An antibody against a Fulvivirga helix-turn-helix protein

An arginine in a loop of the target lay against the antibody's third light-chain loop, touching aromatic rings and hydrogen bonding to the backbone. The target was a helix-turn-helix type 11 domain-containing protein from Fulvivirga, and the binder was an antibody Fv. Nothing described here was made or tested in a lab, so every structure and effect on binding is a prediction.

Target sequence: MKGSKYLERIERTDRLIRKRRAGKAEDIAKRLGISKRSVFNMLRAMKEDFNAPIVFDRRLNTYRYTTEGSVVMTFVKDQDIKTLMSPCV

Starting antibody: VH: QVQLQQPGTDLVKPGASVKLSCKASGYILTRQFMHWVKQRPGQGLEWIGNIYIDDGDTNQNEKFKNKATLTVDKSSSTAYMHLSSLTSEDSAVYYCAINLNGYRYWGQGTTLTVSS VL: DIVMTQSQKFMSTSVGDRVSVTCKASQNVLNYLAWYQQKPGQSPKALIYSASNRASGVPDRFTGSGSGTDFTLTISDVQSEDLTEYFCEQSYNYPFTFGGGTKLEIK

Folding the sequences together gives this model.
């Protein structure tokens, strides 16, 4: 069952980064109730497996995305894929 | 196409309060901020704050923290801005705006006039 | 607060010219810089996002460049409908802030 909790933690971390509320690794660790090492491993996985453009911003003292976006883990119907990928018309 | 619908005008007395609305249509908004911007003639654009549509979490410009309160009704895709203790300094056009895929969509703006 | 400065409040140009509108940030805002066009009586219209990406439906004559603190909106082959006002906005850090605007006028 670690897999479903891990995916939930990724979703929560993505939300924190998107909302500019992530802070440092220890801040994320406290919010998620996991070790700092687990946070580093998770951030690495988000970068490597989801291509999430995560950097640590030393001026803002927080993790952020370099490009607007989110990590999305949901079922997508084939009929909806074009809508998700289309720019605004 | 997302459209942000705002009432065109509102006329209010000094000291009163007003609740401005911004309804999104043509798109179901998730994982997005709704932004509010003030424009007075000759004074340019001022960012008031934003609200995360999914959970109502806000970021506000400190200049407006005692003036503006942001809320959202996710089920109706409507964001609200409550302005309190109105003065002539609050007479302005108020825009809502949202970013989708890097593109900023703006409402048409509500012209608020505070007049005795 | 990050101050956005558009040093030229007014610029004179002619149809067919090339004009550059500048925007300077008081701090490094990376590429979190947008350009908007606003015609009288209308809401702002997005032109450029992320410093250099043209928004959908914006003509190729509009080009954004720069990063960090110095940004430029270049309009090549100016058209009569381009003789209006342009604003920059940084979205790097709260509060988000706008430049004071640059109005293009006929020479």
């Amino acid at each position: 069952m670690k897999g479903s909790k891990y995916l939930e933690r990724i979703e929560r971390t993505d939300r924190l980064i998107r909302k500019r509320r992530a802070g440092k690794a220890e801040d994320i660790a406290k919010r998620l109730g996991i070790s700092k090492r687990s946070v580093f491993n998770m951030l690495r996985a988000m970068k490597e497996d989801f291509n999430a453009p995560i950097v640590f911003d030393r001026r803002l003292n927080t993790y952020r995305y370099t490009t607007e976006g989110s990590v999305v883990m949901t079922f997508v119907k084939d009929q909806d894929i074009k809508t998700l990928m289309s720019p605004c018309v | 196409q997302v459209q942000l619908q705002q009432p065109g005008t509102d006329l209010v007395k000094p000291g009163a309060s007003v609740k401005l609305s911004c309804k999104a249509s043509g798109y179901i908004l998730t994982r997005q901020f709704m932004h509010w911007v003030k424009q007075r003639p000759g004074q340019g654009l001022e960012w008031i704050g934003n609200i995360y549509i999914d959970d109502g979490d806000t970021n506000q410009n400190e200049k407006f923290k005692n003036k503006a309160t942001l809320t959202v009704d996710k089920s109706s895709s409507t964001a609200y801005m409550h302005l309190s203790s109105l003065t002539s300094e609050d007479s302005a056009v108020y825009y809502c705006a949202i970013n989708l895929n890097g593109y900023r969509y703006w409402g048409q703006g509500t012209t608020l006039t505070v007049s005795s | 607060d990050i101050v956005m400065t558009q040093s030229q409040k007014f610029m004179s140009t002619s149809v067919g010219d090339r004009v550059s509108v500048t925007c300077k940030a008081s701090q490094n805002v990376l590429n979190y810089l947008a350009w908007y066009q606003q015609k009288p009586g209308q809401s702002p219209k997005a032109l450029i996002y992320s410093a250099s990406n043209r928004a959908s439906g914006v003509p190729d004559r509009f080009t954004g460049s720069g990063s960090g603190t110095d940004f430029t909106l270049t309009i090549s082959d100016v058209q009569s409908e381009d003789l209006t006002e342009y604003f920059c906005e940084q979205s790097y850090n709260y509060p988000f802030t706008f430049g004071g605007g640059t109005k293009l006028e006929i020479k």

Heavy- and light-chain residues carry the prefixes H: and L:, and target residues have none. Numbering runs sequentially along each chain and follows no antibody scheme.

That arginine was R20, and it sat between two other patches. The heavy chain met the basic R18, K19 and R21 with a mix of rings and aspartates, and also reached E68. The light chain covered D57, R59, L60 and R64. Each trial altered the best design so far, called the reference, which stayed in place unless a variant beat it.

Trial 1 combined H:F33W with L:Y92M and ranked far lower. H:F33 had rested against K19, while L:Y92 had hydrogen bonded to D57, lain against D57 and L60, and bound R20 through its backbone. The variant had no reliable pose. Tryptophan needs more room than phenylalanine, and methionine lacks tyrosine's ring and hydroxyl, so either change could have been responsible.

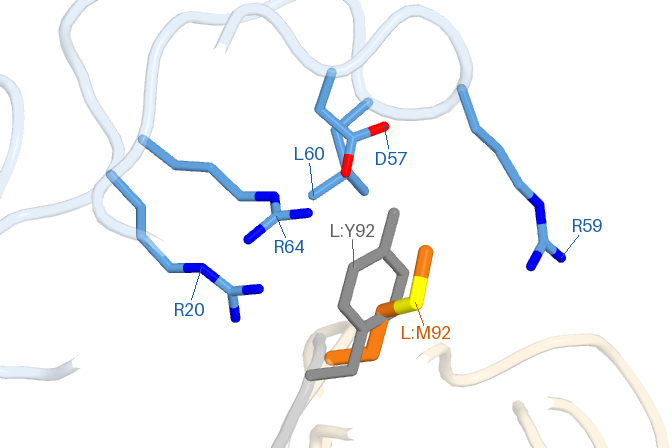
L:Y92M near R20, D57, R59, L60 and R64, with the old side chain in gray, the new one in orange and target residues in blue. Throughout, dashed lines are the polar contacts of just the one model drawn; the description keeps to bonds found in a majority of the models.

Trial 2, H:I28Q, came out ahead in the prediction and became the reference. Neither side chain at this position in the first heavy-chain loop kept in contact with the target. Across the interface, L:Y92 gained a hydrogen bond to R59, but the contacts did not explain how so distant a change helped.

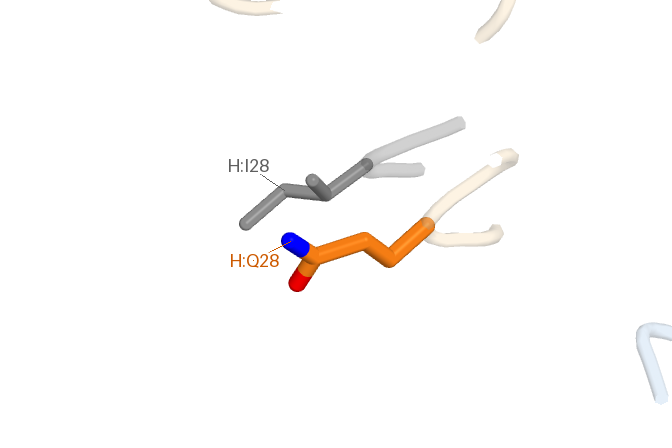
H:I28Q, with no target residue close enough to draw.

Trial 3 made L:F96H, which was predicted to be very harmful. The phenylalanine, in the third light-chain loop, had lain against R20, and with histidine no dependable pose emerged. A smaller, more polar ring may have been a poorer surface for the arginine to rest on.

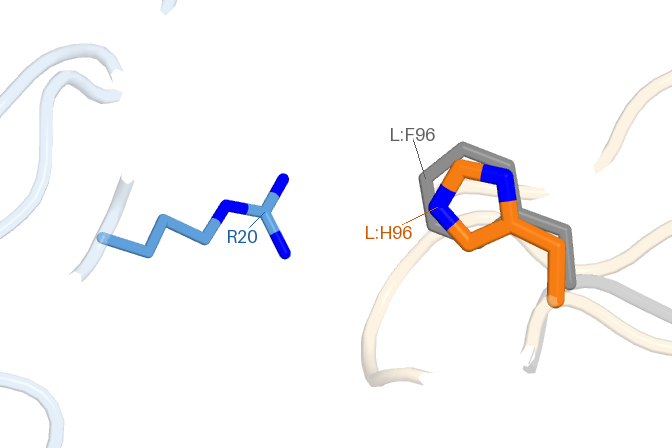
L:F96H beside R20.

In trial 4, H:Y52L and L:N28Q together ranked lower. Leucine kept the tyrosine's contact with K19 but could not reproduce its hydrogen bond to R18. Glutamine leaned on R59 much as asparagine had. Elsewhere, L:F96 lost its packing with R20 and L:Y92 its bond to R59. The missing hydroxyl was a plausible cause, though this pair alone could not establish that.

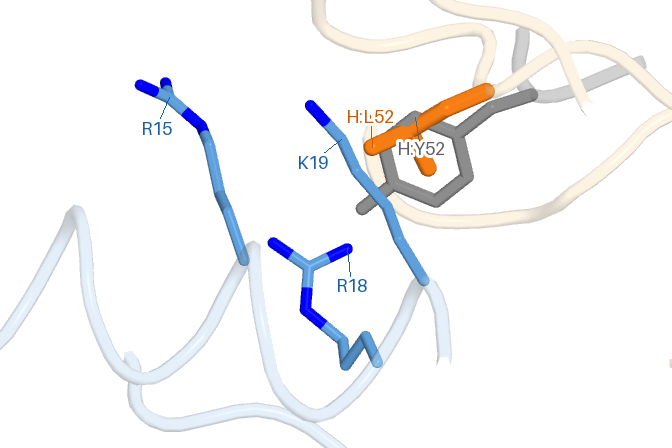
H:Y52L with R15, R18 and K19.

Trial 5, L:L30F, was predicted to bind more weakly. The leucine in the first light-chain loop had only grazed D57, R59 and R64, and phenylalanine merely brushed D57 and R64. The bond from L:Y92 to R59 disappeared. The larger side chain thus bought no firm contact and may have disturbed its neighbor.

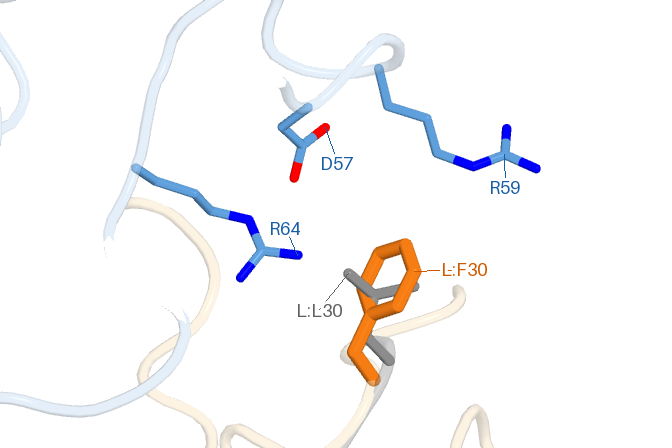
L:L30F near D57, R59 and R64.

Trial 6 paired H:T58L with L:Y32R and came out far behind in the prediction. H:T58 had bound R21 through its backbone. L:Y32 had lain against R64 and hydrogen bonded to both that residue and the backbone of Y65. The variant could not be placed with confidence. Putting an arginine beside R64 invited charge repulsion, making it the likelier culprit, although the two changes were not separated.

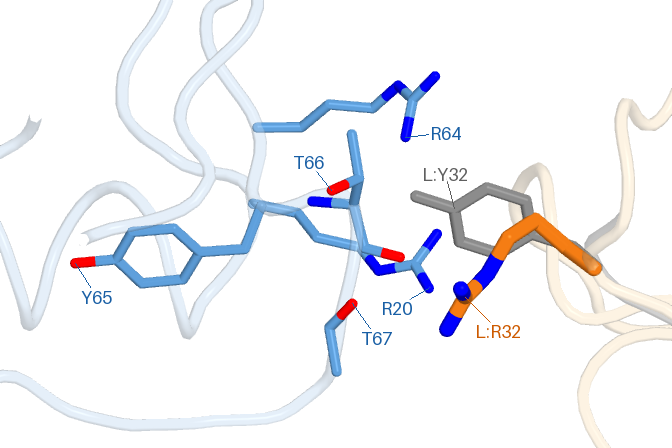
L:Y32R with R20, R64, Y65, T66 and T67, the variant laid onto the earlier design's pose.

With L:Y92R alone, trial 7 ranked far lower. The tyrosine had hydrogen bonded to D57 and R59 and packed against D57 and L60, whereas the arginine variant settled into no trustworthy pose. Arginine might have paired with D57, but R20, R59 and R64 were all nearby. This mixed patch seemed to suit a neutral ring whose hydroxyl could both donate and accept hydrogen bonds.

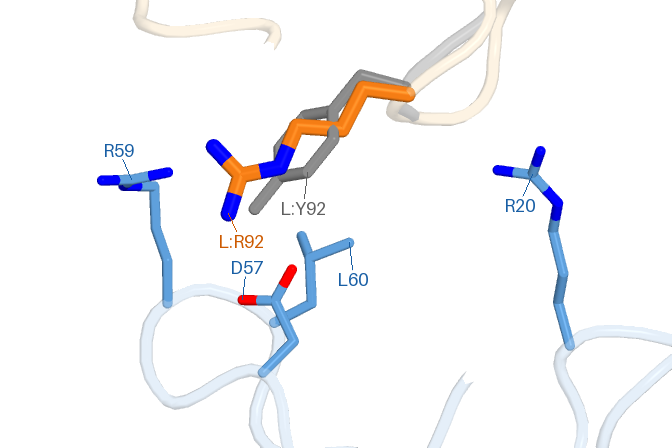
L:Y92R with R20, D57, R59 and L60, the variant laid onto the earlier design's pose.

Trial 8 took H:Y52L by itself, and it was predicted to be harmful. Leucine again held on to K19 and gave up the hydrogen bond to R18, and L:Y92 again let go of R59. R18 found other partners, including a salt bridge with H:D54, but these evidently did not compensate. Losing this tyrosine was therefore enough to set the design back without L:N28Q.

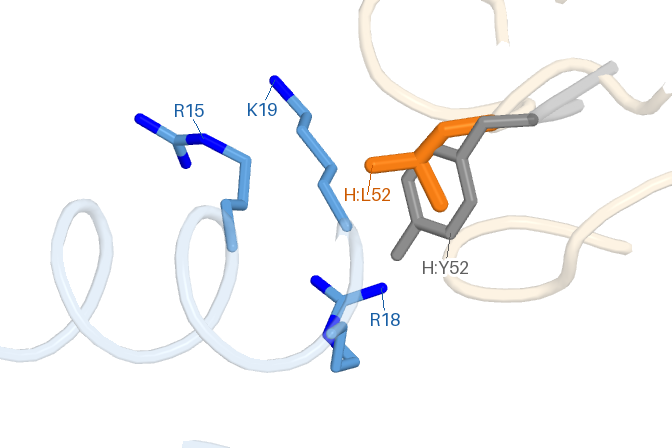
H:Y52L beside R15, R18 and K19.

Trial 9 introduced H:F33D and L:S91D, and the variant was predicted to bind much more weakly. The original residues had packed against K19 and made a backbone hydrogen bond to R20, respectively. Acids might seem natural partners for those basic residues, yet neither aspartate held a contact. The pose moved, and H:Y52, L:Y92 and L:F96 lost interactions with R18, R59 and R20. Charged groups are costly to strip of water when they find no partner, which may have mattered at either position.

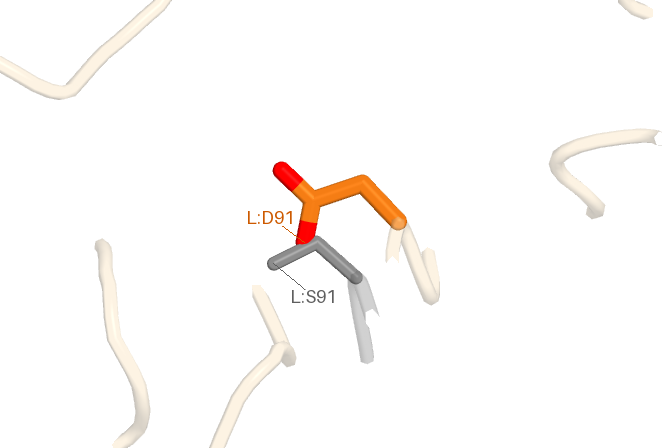
L:S91D, with no target residue near enough to show.

Trial 10, H:Q28D, ranked about level with the reference. Like glutamine, aspartate made no lasting contact, so its charge was presumably too far from the basic target to count. Glutamine stayed.

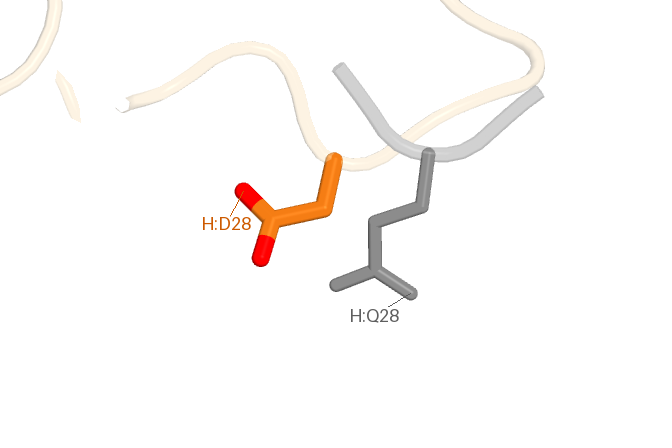
H:Q28D, with no target residue within drawing range.

In trial 11, H:L100W and H:N101V were predicted to be harmless but no improvement. In this part of the third heavy-chain loop, leucine had made no steady contact and asparagine had only skimmed P87. Tryptophan just reached C88, and valine packed against P87. Extra nonpolar contact near the end of the target chain apparently offered little, and neither change was kept.

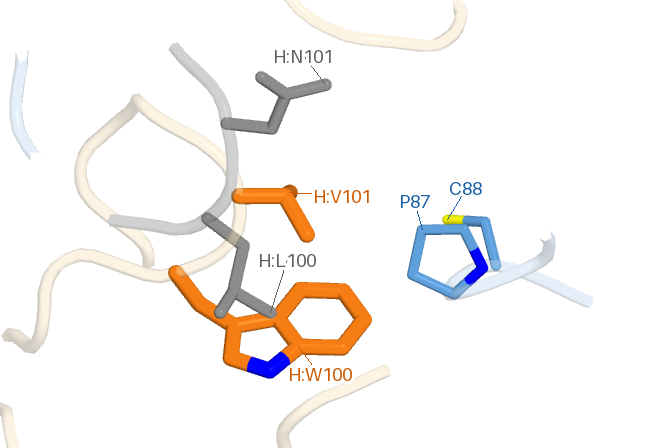
H:L100W and H:N101V near P87 and C88.

Trial 12, H:F33N with L:N28A, came out behind in the prediction. Asparagine lost the ring's contact with K19, and alanine barely reached R59, which L:N28 had packed against. H:Y52 also lost its bond to R18. New hydrogen bonds from H:R31 to V71 and from L:Y92 to R64 did not make up the difference, and the cost could not be assigned to one change.

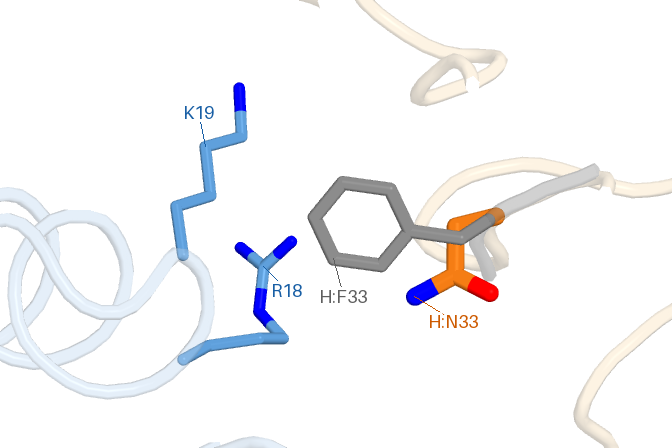
H:F33N with R18 and K19.

Trial 13 combined H:F33A with H:D54H, ranked higher and became the reference. Alanine gave up K19 and only brushed E68. In the second heavy-chain loop, where aspartate had held no steady contact, histidine hydrogen bonded to S70 and packed against V72. The pose shifted, letting H:H35 bond to E68 and the backbone of H:R31 bond to S70. H:R31 also left the like-charged R18, while H:Y52 lost its hydrogen bond there. Removing the large ring may have made room as histidine supplied a new grip, but only the pair could be credited.

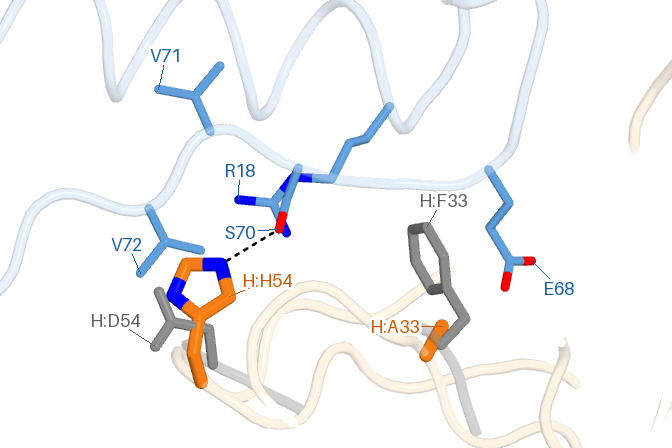
H:D54H and H:F33A with R18, E68, S70, V71 and V72, the old binder laid onto the new pose.

Trial 14, L:F96Y, was predicted to bind more tightly and was carried forward. In the shifted pose, phenylalanine had made only glancing contact with R20, whereas tyrosine hydrogen bonded to it. L:Y92 gained contacts with R64, while L:Y32 lost hydrogen bonds to R64 and T66. Set beside the histidine result, this suggested that polarity helped here when it came on a full-sized ring with the reach to meet R20.

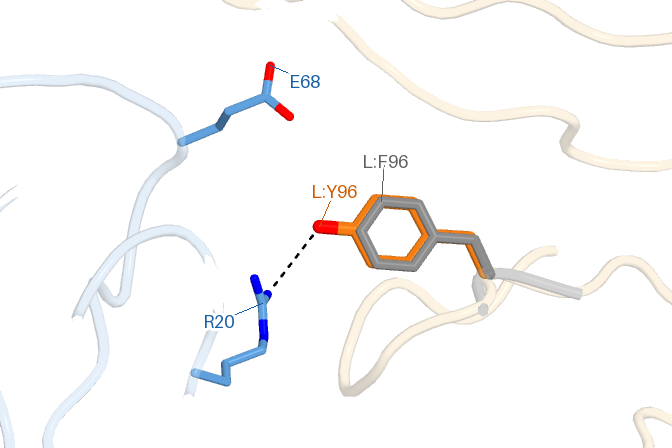
L:F96Y with R20 and E68.

Trial 15 made H:N50R and came out behind in the prediction. Asparagine had sat at the edge of E68, but arginine formed no salt bridge there and instead grazed R18 and K19. Despite some new heavy-chain contacts, the backbone bonds from L:S91 to R20 and L:Y92 to R64 were lost. A long, positive side chain probably fitted poorly beside two basic residues.

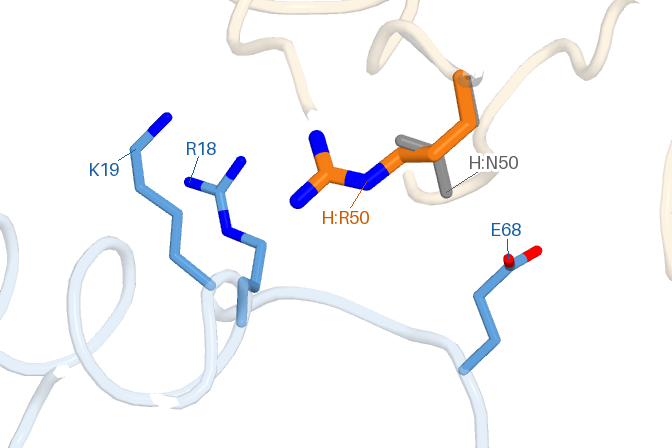
H:N50R among R18, K19 and E68.

Trial 16, H:T58I, made essentially no difference to the prediction and was not adopted. By now this position hydrogen bonded to K19 through its backbone, and isoleucine preserved that bond. The side chain probably mattered little because the main chain did the work.

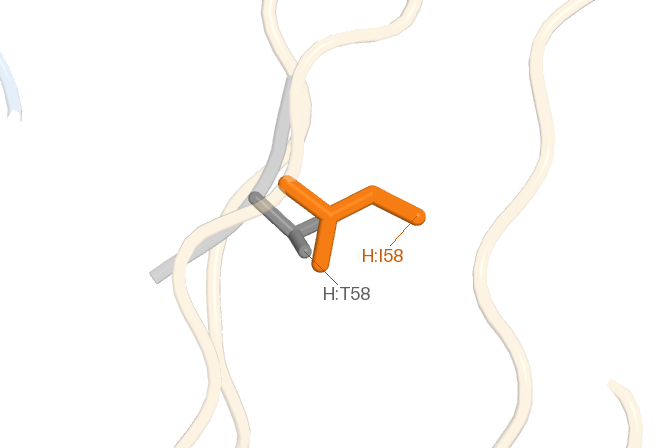
H:T58I, with no target residue drawn because none is close enough.

Trial 17, H:N99L, ranked about the same, leaving the reference in place. Asparagine had hydrogen bonded to E68, while leucine simply packed against it. H:N50 picked up a hydrogen bond to E68, which may have covered the loss, and several light-chain contacts were rearranged.

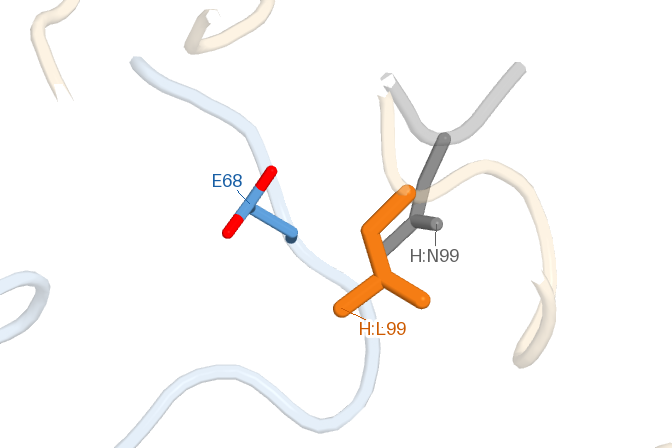
H:N99L beside E68.

The best design was the one from trial 14, carrying H:I28Q, H:F33A, H:D54H and L:F96Y. It ranked far higher than the start, although its predicted interface was only moderately confident.

Final antibody: VH: QVQLQQPGTDLVKPGASVKLSCKASGYQLTRQAMHWVKQRPGQGLEWIGNIYIHDGDTNQNEKFKNKATLTVDKSSSTAYMHLSSLTSEDSAVYYCAINLNGYRYWGQGTTLTVSS VL: DIVMTQSQKFMSTSVGDRVSVTCKASQNVLNYLAWYQQKPGQSPKALIYSASNRASGVPDRFTGSGSGTDFTLTISDVQSEDLTEYFCEQSYNYPYTFGGGTKLEIK

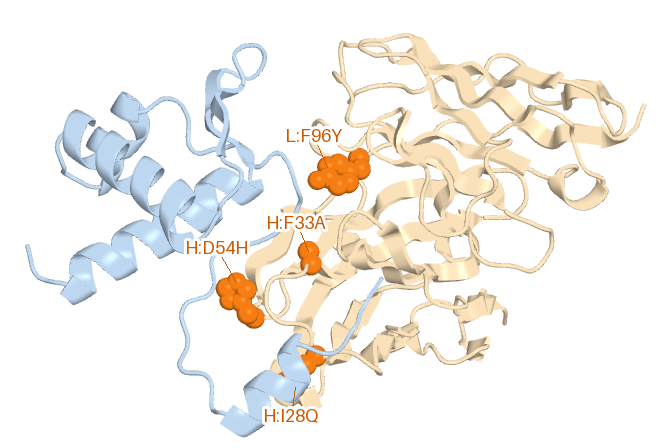
The whole final complex, with the target in pale blue, the binder in pale orange and side chains that differ from the start as orange spheres.

Taken together, the predictions favored neutral aromatic side chains around R20 and the patch from D57 to R64. Tyrosine at L:96 bonded to R20, alongside L:Y94 and the backbones of L:S91 and L:Y92. Tyrosine at L:92 also served D57, L60 and R64, while L:Y32 lay against R64 and T66. On the heavy chain, they favored tyrosine over leucine at H:52, and alanine at H:33 paired with histidine at H:54, facing the loop from E68 to V72. H:H35 and H:N99 hydrogen bonded to E68, though H:N99 was replaceable. H:D55 and H:D57 supplied salt bridges to the R18 and K19 patch but were never varied. Away from the interface, a polar residue at H:28 did better than isoleucine, for unclear reasons.

The predictions disfavored arginine near the target's own basic residues, histidine at L:96 and extra bulk at L:30. Nor did they reward acids simply because the target was basic. The changes that helped at the interface were those that came with a hydrogen bond to a specific partner.